# Fitting a minibinder to a Roadblock/LAMTOR2 domain

How does a small helical protein grip a surface with few large side chains to hold? This site, on a Roadblock/LAMTOR2 domain-containing protein from Actinomycetota, sets alanine, glycine and serine among scattered hydrophobic and charged residues. A binder must cover the shallow, nonpolar stretches without stranding polar groups away from water.

Target sequence: MTMSGVSTEAQNFNWLVSRFAQGTAGAIAAIAVSADGLLIAMSQDLARHNADRLAAIASAMLGLANGVADAHPLGQPDKIIIELERGYLLVCTISIGCSLGVLASKQASLGTIAYEMAMFANRASSVLTPALIEELKNSVGQ

Starting 75-residue binder: SSALQRALIAELEKLLRRLRAGKIPLQTAKYMAEAFAAVALRGYMTDEIRSLYKQIIAFLRAEGEDTDSFAEVES

The two are predicted to dock like this:
Amino acid sequence: MTMSGVSTEAQNFNWLVSRFAQGTAGAIAAIAVSADGLLIAMSQDLARHNADRLAAIASAMLGLANGVADAHPLGQPDKIIIELERGYLLVCTISIGCSLGVLASKQASLGTIAYEMAMFANRASSVLTPALIEELKNSVGQ
Amino acid sequence: SSALQRALIAELEKLLRRLRAGKIPLQTAKYMAEAFAAVALRGYMTDEIRSLYKQIIAFLRAEGEDTDSFAEVES
């Protein structure tokens, strides 16, 4: 058992999400979300209840995007981009049924954010397993 | 119905199935239902969508969740 009852792998994944948010120009906050809409990781600049709500929103929006894409032969959704008055919410899938949500400032380069999200998704797909995802769901915010 | 309306119906049906099967935490389901409601209330509400909401809300309420956020959908 690791400190706080969280495995080294889970601690490392939480750290990767925090490092993504801190190291990506224009990113305000980031979360990782399971396929069933549950928060599995969050950057340090969010309160837990805000992260939980954002996770559910990201999952809901991705579900709708998939449904709309199914109706039109344009392929699977790549990214969801919600442009807000003062920023953006970007959502993309990570392989293995997880997704990444990023809040970004309006001054952010969307190309930079999208590139960094793709690089993160590639790294995350190599470490996320079903077992780790289940652990993360049960331990996020402890 | 539009592609968005069909997607809403499919997502709400899936959410209801997950709720009934105990495969989603109530708070998460509530947040997802709220997100779907925000979309539906922008002119995409249909009788079928409203009927699915009545079932989801009844389930959440029976489990002790506060459903005040769905008042506009229930009208």
């Amino acid at each position: 058992m690791t400190m706080s009852g969280v495995s080294t792998e889970a601690q490392n994944f939480n750290w990767l999400v925090s490092r993504f948010a801190q190291g990506t120009a224009g990113a305000i906050a980031a979360i990782a979300v399971s396929a069933d809409g549950l928060l599995i990781a969050m950057s340090q600049d969010l309160a837990r209840h805000n992260a939980d709500r954002l996770a559910a929103i990201a999952s809901a929006m991705l579900g709708l995007a998939n449904g709309v894409a199914d109706a039109h032969p344009l392929g699977q959704p790549d990214k969801i981009i919600i442009e807000l008055e003062r920023g953006y919410l970007l959502v993309c899938t990570i392989s293995i049924g997880c997704s990444l949500g990023v809040l970004a400032s309006k001054q952010a380069s969307l190309g930079t954010i999208a590139y960094e999200m793709a690089m993160f998704a590639n790294r995350a797909s190599s470490v996320l397993t079903p077992a780790l995802i289940e652990e993360l769901k049960n331990s996020v915010g402890q | 119905s539009s592609a968005l309306q069909r997607a809403l119906i499919a997502e709400l049906e899936k959410l209801l199935r997950r709720l009934r099967a105990g495969k989603i935490p109530l708070q998460t389901a509530k947040y997802m239902a709220e997100a779907f409601a925000a979309v539906a209330l922008r002119g995409y509400m249909t009788d079928e969508i409203r009927s699915l909401y009545k079932q989801i809300i009844a389930f959440l309420r029976a489990e002790g969740e506060d459903t005040d956020s769905f008042a506009e959908v229930e009208s």

All structures and binding outcomes here are computed, and none is measured. Each step alters the parent sequence, meaning the best design so far, and is compared with it. Substitutions always belong to the binder.

## Step 1: p.Arg18Leu, p.Glu34Ile

What happens when charges in helices 1 and 2 become hydrophobic?

Result: The variant ranks far lower and is dropped. In the parent sequence, Arg18 hydrogen-bonds to the backbone of target Asp36, and Glu34 forms a salt bridge with target Arg53. Hydrocarbon side chains can do neither, which may explain why no reliable complex emerges.

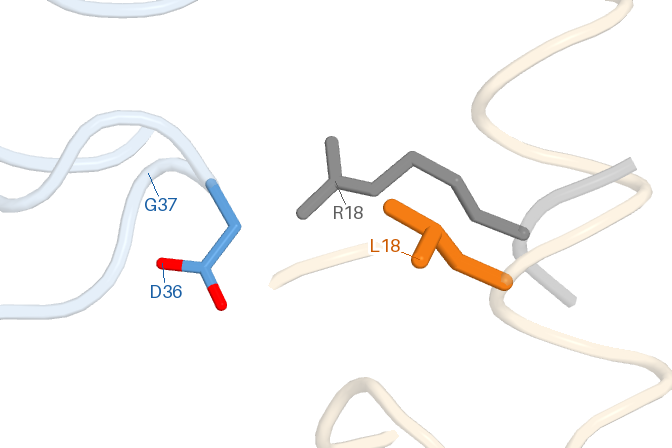
The p.Arg18Leu site near target Asp36 and Gly37, with the old side chain gray, the new one orange and target residues blue. These views use one predicted model apiece and draw its polar contacts as dashes; some don't hold up in repeat predictions, and the text doesn't count them.

## Step 2: p.Thr28Asn, p.Tyr31Trp, p.Glu65Ile, p.Asp68Ser

How does a larger ring fare alongside an asparagine and two fewer acids?

Result: This design is expected to be a stronger binder and becomes the parent sequence. Trp31 keeps tyrosine's contacts with target Asp52, Arg53 and Ala56 and adds His49. Asn28 rests on target Leu38 as threonine did, while loop positions 65 and 68 make no lasting contact. The broader ring is a plausible cause, though it is not tested alone.

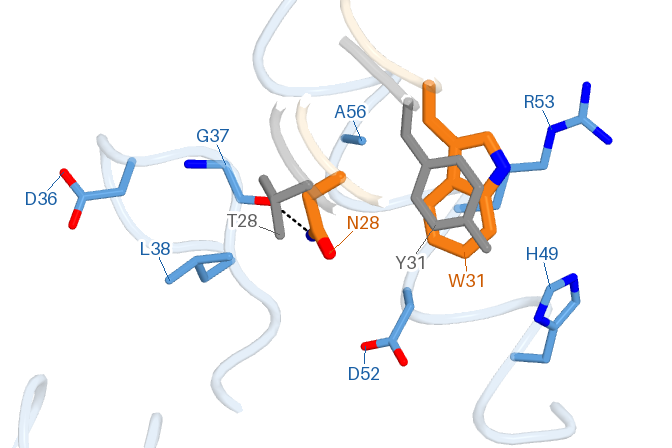
Substitutions p.Tyr31Trp and p.Thr28Asn beside target Leu38, His49, Asp52, Arg53 and Ala56.

## Step 3: p.Glu11Arg, p.Arg18Phe, p.Met32Phe, p.Glu34His

What follows from a charge reversal and three new rings?

Result: A much weaker binder is expected, so the parent sequence stays. Its Glu11 lies against target Gly63 and Leu64, and Met32 against Ala56, Ser59 and Ala60. The variant has no dependable placement. Rigid Phe32 may fit poorly, while Phe18 and His34 give up the polar pairings with target Asp36 and Arg53.

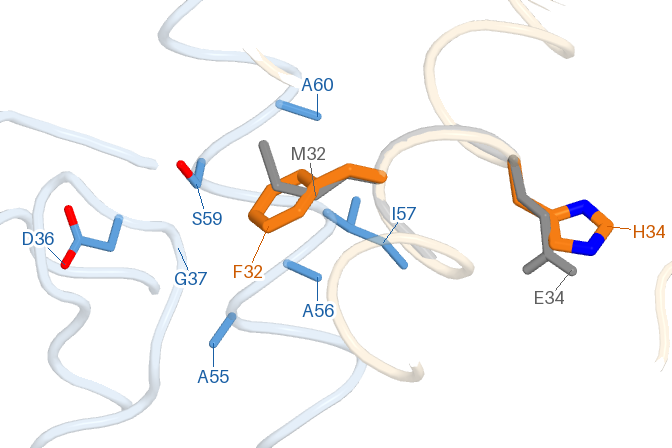
Substitutions p.Met32Phe and p.Glu34His, laid onto the earlier design's pose, near target Ala56, Ser59 and Ala60.

## Step 4: p.Arg6His, p.Glu11Asp, p.Asn28His

What do two histidines and a shorter acid do?

Result: The design ranks much lower and is set aside, with its docking uncertain. Beforehand, Arg6 only grazes target Ala71, and Asn28 meets Leu38. Asp11 keeps the charge but loses a methylene, possibly reducing cover over target Gly63 and Leu64. Either histidine could also contribute.

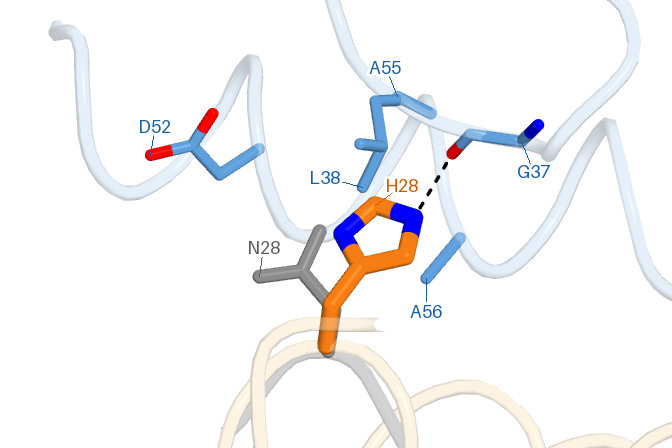
The p.Asn28His site near target Gly37, Leu38 and Ala56.

## Step 5: p.Leu4Trp, p.Trp31Ile

What if helix 1 gains a tryptophan and helix 2 loses one?

Result: Far weaker binding is expected, and neither substitution is kept. No credible complex is predicted. Ile31 probably cannot span the target patch from His49 to Ala56 as the flat ring does, and Trp4 may crowd target Val68, which leucine touches.

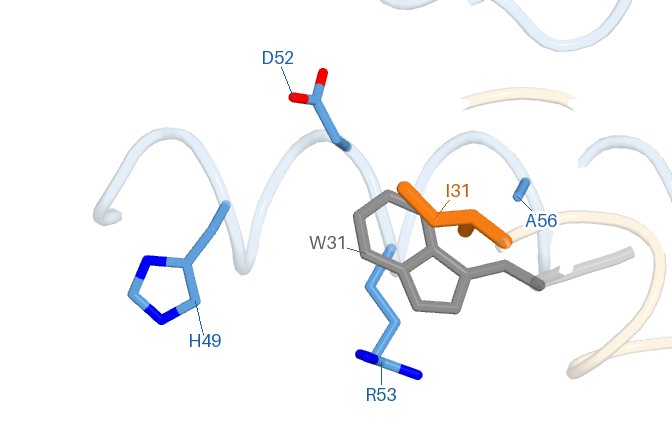
The p.Trp31Ile site facing target His49, Asp52, Arg53 and Ala56.

## Step 6: p.Leu4Ile, p.Glu11Gln, p.Phe36Leu

How do three chemically conservative substitutions fare?

Result: They rank far lower together and are discarded. The parent sequence places Leu4 on target Val68, Glu11 on Gly63 and Leu64, and Phe36 on Ala60 and Leu64. The variant's position is unresolved, suggesting that branching, charge or ring area matters even between similar residues.

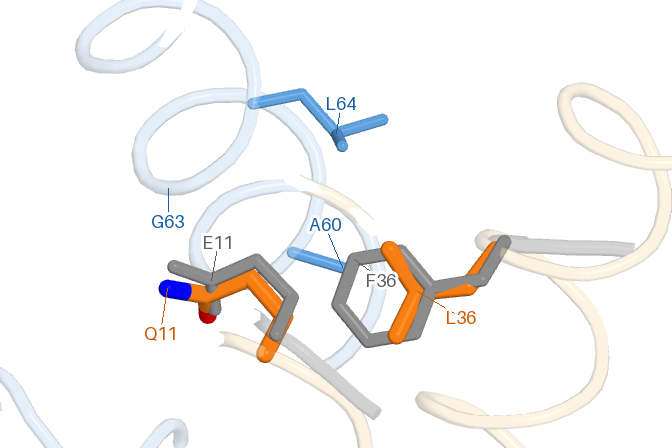
Substitutions p.Phe36Leu and p.Glu11Gln near target Ala60, Gly63 and Leu64.

## Step 7: p.Asn28Thr, p.Met32Lys

What comes of restoring threonine and adding lysine in helix 2?

Result: The pair ranks higher and is carried forward. Lys32 preserves methionine's packing on target Ala56, Ser59 and Ala60 and adds a hydrogen bond to Ser59. A hydrocarbon stem with a polar tip seems suited to this spot. Thr28 may help too, touching target Gly37 as well as Leu38. Binder Arg18 loses its backbone hydrogen bond and packing at target Asp36, though it forms a salt bridge there.

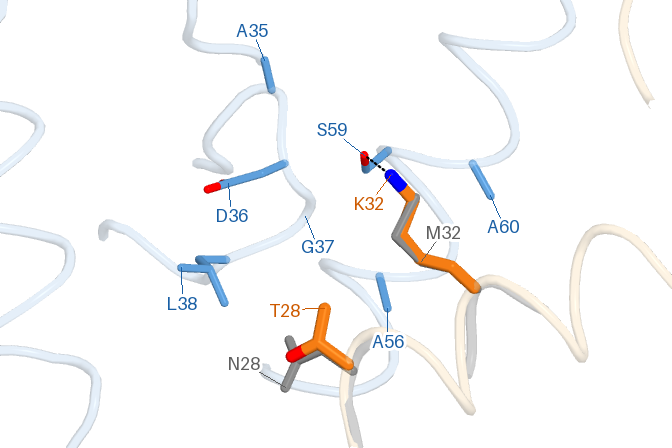
Substitutions p.Met32Lys and p.Asn28Thr beside target Gly37, Leu38, Ala56, Ser59 and Ala60.

## Step 8: p.Leu8Ala, p.Lys23His, p.Lys32Gln

What is the effect of trimming a leucine and replacing two lysines?

Result: The variant is expected to be a far weaker binder and is not retained. It finds no convincing placement. Ala8 probably leaves a gap where leucine meets target Leu64, and Gln32 offers less reach and no charge near Ser59. In the parent sequence, loop residue Lys23 merely brushes target Asp36.

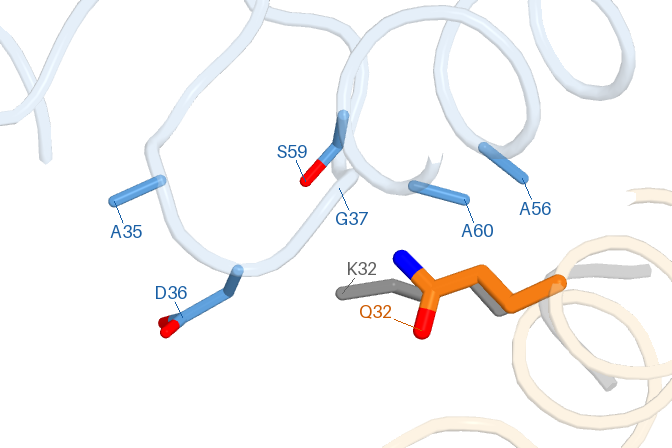
The p.Lys32Gln site near target Asp36, Ala56, Ser59 and Ala60.

## Step 9: p.Arg6Trp, p.Trp31Tyr, p.Phe36Thr

What happens when the aromatic residues are redistributed?

Result: The ranking falls far lower, leaving the parent sequence in place. No bound arrangement is trustworthy. Small, polar Thr36 would cover target Ala60 and Leu64 poorly, and Tyr31 restores the ring that missed target His49. Trp6 adds bulk where arginine scarcely reaches target Ala71.

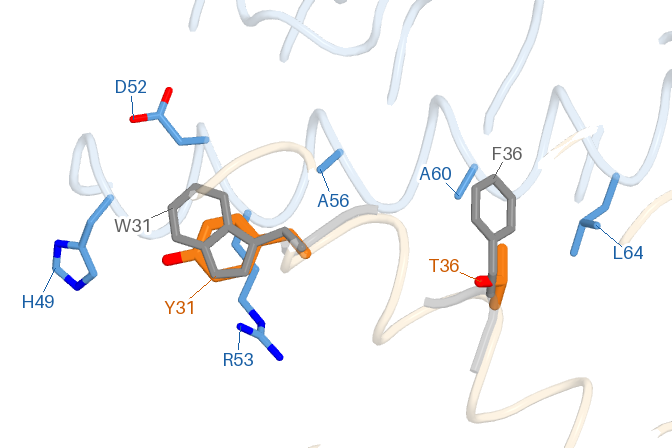
Substitutions p.Trp31Tyr and p.Phe36Thr near target His49, Arg53, Ala60 and Leu64.

## Step 10: p.Arg18Ser, p.Glu34Asp

How does the binder respond to two shorter polar side chains?

Result: It is expected to be a weaker binder, and the variant is dropped. The salt bridges from Arg18 to target Asp36 and from Glu34 to target Arg53 both vanish. Asp34 remains acidic, so reach appears to matter. Binder Thr28 and Lys32 also lose packing on target Gly37 and Ser59, respectively.

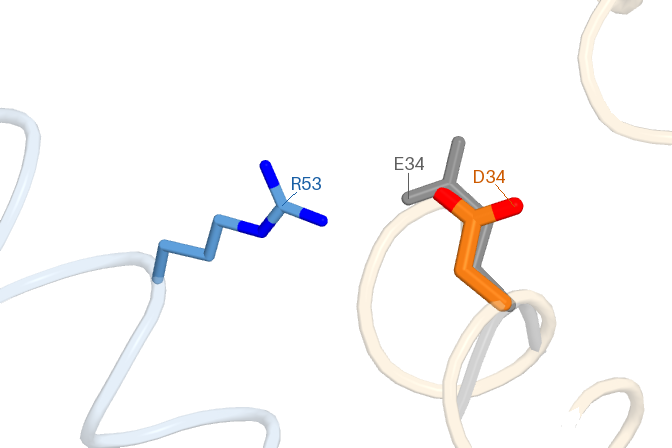
The p.Glu34Asp site opposite target Arg53.

## Step 11: p.Trp31Tyr, p.Lys32Gln

What do tyrosine and glutamine do side by side in helix 2?

Result: This pair ranks much lower and is left behind. Tyr31 loses target His49. Gln32 still hydrogen-bonds to target Ser59 but packs only against Ala56, suggesting that this bond alone is insufficient. Binder Thr28 leaves target Gly37, while Arg18 regains its backbone bond and packing at target Asp36.

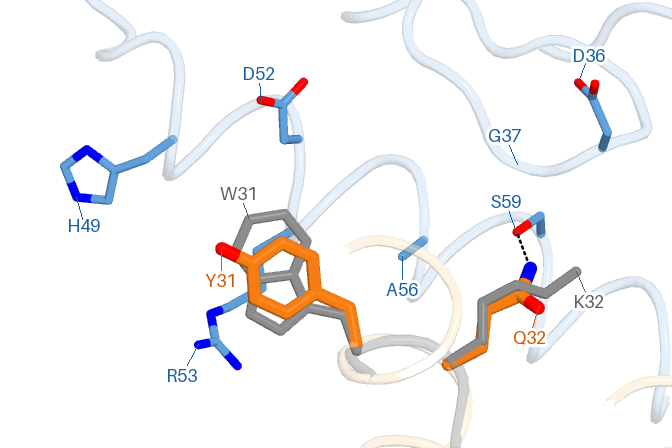
Substitutions p.Lys32Gln and p.Trp31Tyr beside target His49, Arg53, Ala56 and Ser59.

## Step 12: p.Lys32His, p.Phe36Lys

What if a ring and a lysine trade places along helix 2?

Result: Much weaker binding is expected, so the parent sequence stands. The complex cannot be modelled with confidence. Lys36 would bring charge to nonpolar target Ala60 and Leu64, and His32 lacks the flexible stem that lies along target Ala56, Ser59 and Ala60.

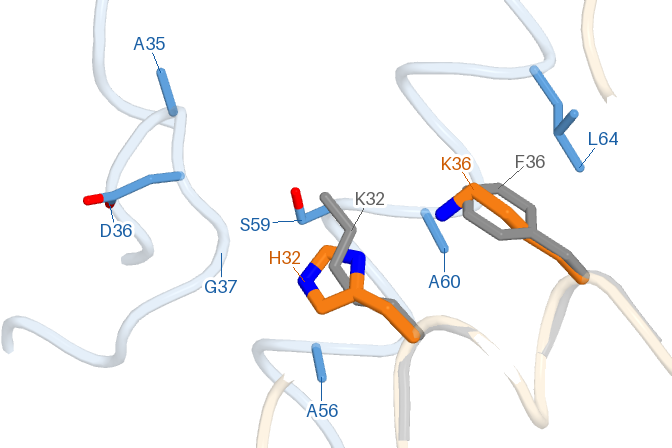
Substitutions p.Lys32His and p.Phe36Lys near target Ala56, Ser59, Ala60 and Leu64.

## Step 13: p.Leu4Tyr, p.Glu11Gln, p.Lys32Asn

How do a tyrosine and two neutral amides fare?

Result: The combination ranks far lower and is not adopted. Its docking is unsettled, so explanations are tentative. Asn32 may be too short to cover target Ala60 while bonding to Ser59. Gln11 removes a charge beside target Gly63, and Tyr4 adds bulk where leucine now only skims target Val68.

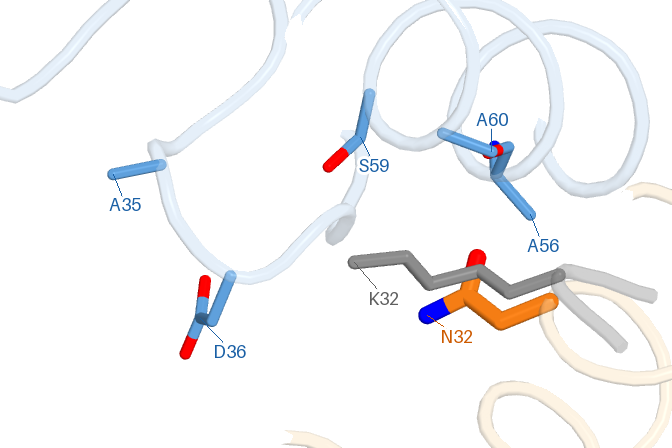
The p.Lys32Asn site near target Ala56, Ser59 and Ala60.

## Step 14: p.Leu4Met, p.Ala10Ser, p.Trp31Tyr, p.Lys32Gln

What happens when two helix 1 substitutions join the pair from step 11?

Result: A far weaker binder is expected, and the set is discarded. Met4 reaches target Leu64, while position 10 still has no stable contact. Tyr31 again misses target His49, Gln32 misses Ala60, and Thr28 leaves Gly37. The repetition implicates the shared pair without separating its members.

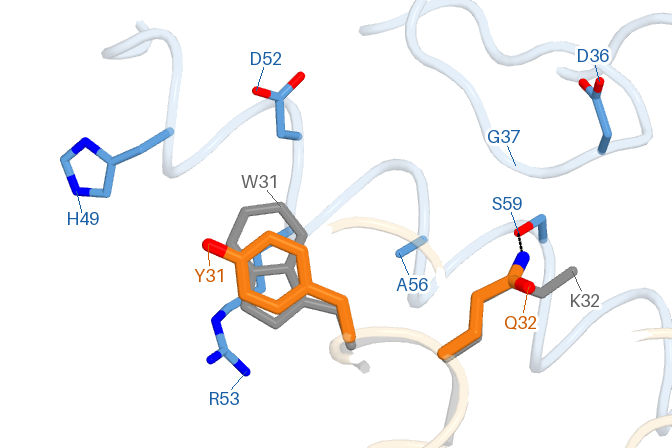
Substitutions p.Lys32Gln and p.Trp31Tyr near target Gly37, His49, Ala56 and Ser59.

## Step 15: p.Leu4Pro, p.Glu11Val, p.Lys32Arg, p.Phe36Arg

What follows from proline and valine in helix 1 and arginines in helix 2?

Result: The design ranks much lower and goes no further. It lacks a reliable binding geometry. Proline and valine can destabilize the helix facing target Gly63 and Leu64, and Arg36 puts charge against a hydrophobic patch. These confounders leave open whether Arg32 could serve target Ser59.

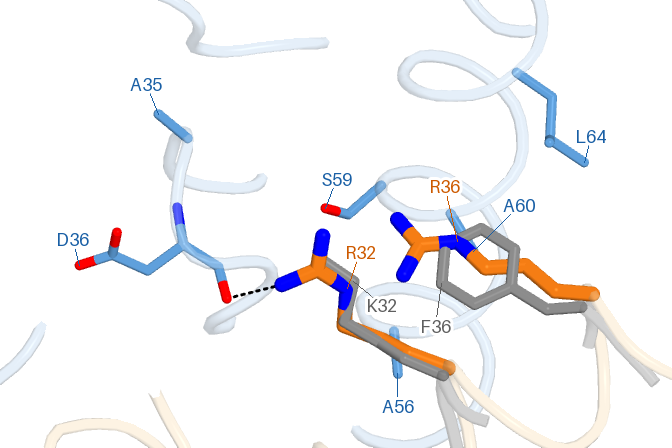
Substitutions p.Lys32Arg and p.Phe36Arg near target Ser59, Ala60 and Leu64.

## Step 16: p.Arg18Lys, p.Ile24Met

What does exchanging one base and one hydrophobic residue achieve?

Result: The variant ranks about level, and the parent sequence is retained. Lys18 loses the salt bridge to target Asp36, which loop residue 24 only brushes either way. Binder Val39 gains contact with target Met61. That bridge therefore looks dispensable here, hinting that p.Glu34Asp matters in step 10, although Lys18 keeps a charge that serine lacks.

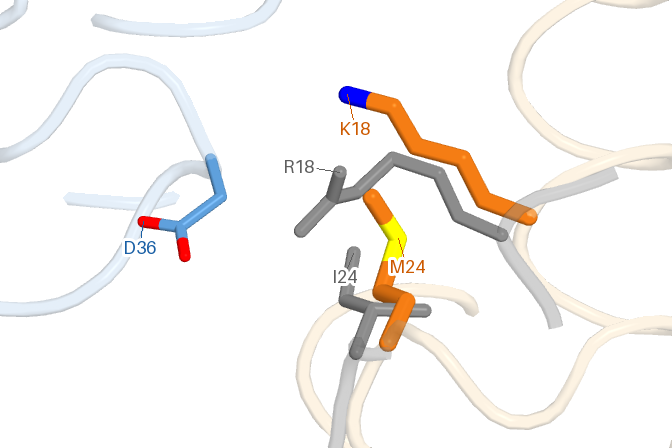
Substitutions p.Arg18Lys and p.Ile24Met near target Asp36.

## Step 17: p.Leu4Met, p.Leu41Phe, p.Tyr53Leu

How do hydrophobic replacements across three helices fare?

Result: The design is expected to be a stronger binder and becomes the parent sequence. Flexible Met4 settles against target Leu64 and Val68, where leucine only grazed Val68, and binder Val39 gains target Met61. Binder positions 41 and 53 have no persistent target contact before or after, but might alter internal packing. Credit cannot be divided among the three.

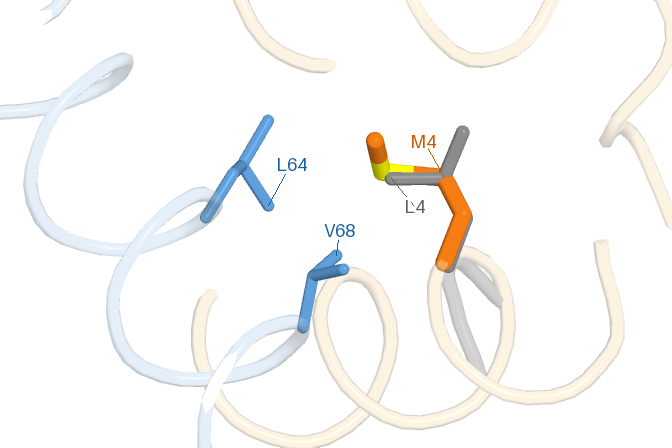
The p.Leu4Met site beside target Leu64 and Val68.

## Step 18: p.Leu12Ser, p.Lys23Arg

What do a serine in helix 1 and an arginine in the following loop do?

Result: Expected binding is essentially unchanged, and the parent sequence stays. Neither position holds a steady contact with the target before or after, which is consistent with this tolerance.

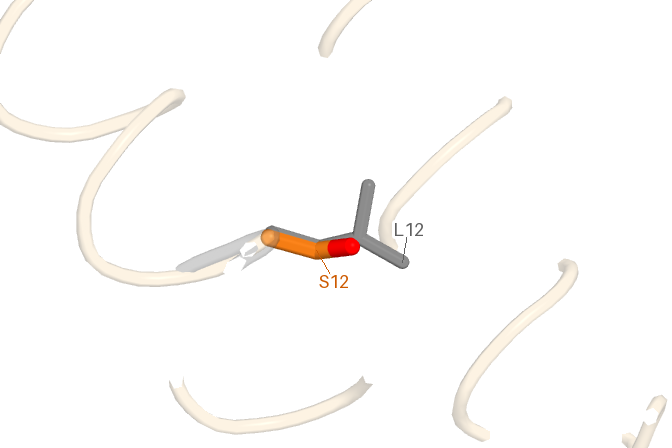
The p.Leu12Ser site, with no target residue close enough to be drawn.

## The final design

The best design comes from step 17, ranks far higher than the start and has a confidently predicted interface. It carries p.Leu4Met, p.Tyr31Trp, p.Met32Lys, p.Leu41Phe, p.Tyr53Leu, p.Glu65Ile and p.Asp68Ser.

Final sequence: SSAMQRALIAELEKLLRRLRAGKIPLQTAKWKAEAFAAVAFRGYMTDEIRSLLKQIIAFLRAEGIDTSSFAEVES

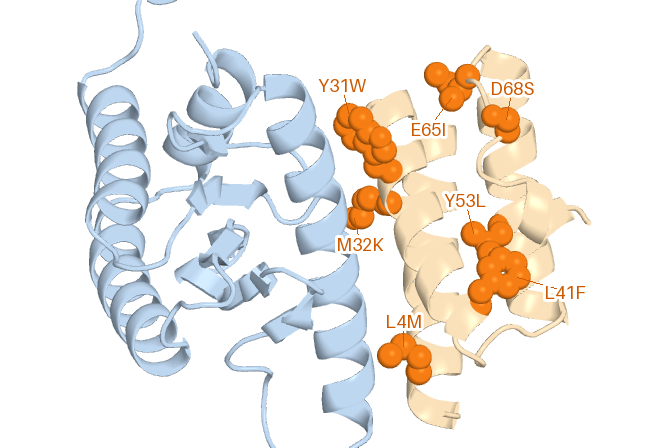
The whole final complex, with the target pale blue, the binder pale orange and side chains that differ from the start as orange spheres.

## What this target wants

The predictions favor close cover around target Leu64, supplied by binder Met4, Ala7, Leu8, Phe36, Val39 and Glu11, whose side chain also meets target Gly63. They favor broad, aromatic Trp31 across target His49, Asp52, Arg53 and Ala56, and long Lys32 covering Ala56 and Ala60 while hydrogen-bonding to Ser59.

Binder Pro25 and Thr28 rest on target Leu38. Arg18 pairs with target Asp36, though lysine appears tolerable. Glutamate seems preferable at binder position 34, but its bridge to target Arg53 is not among the final contacts.

Since substitutions always come in groups, the warnings are inferences. The predictions discourage charge or smaller side chains at binder position 36, shrinking 8 or 31, replacing Glu11, putting large rings at 4, and using amides or rings at 32.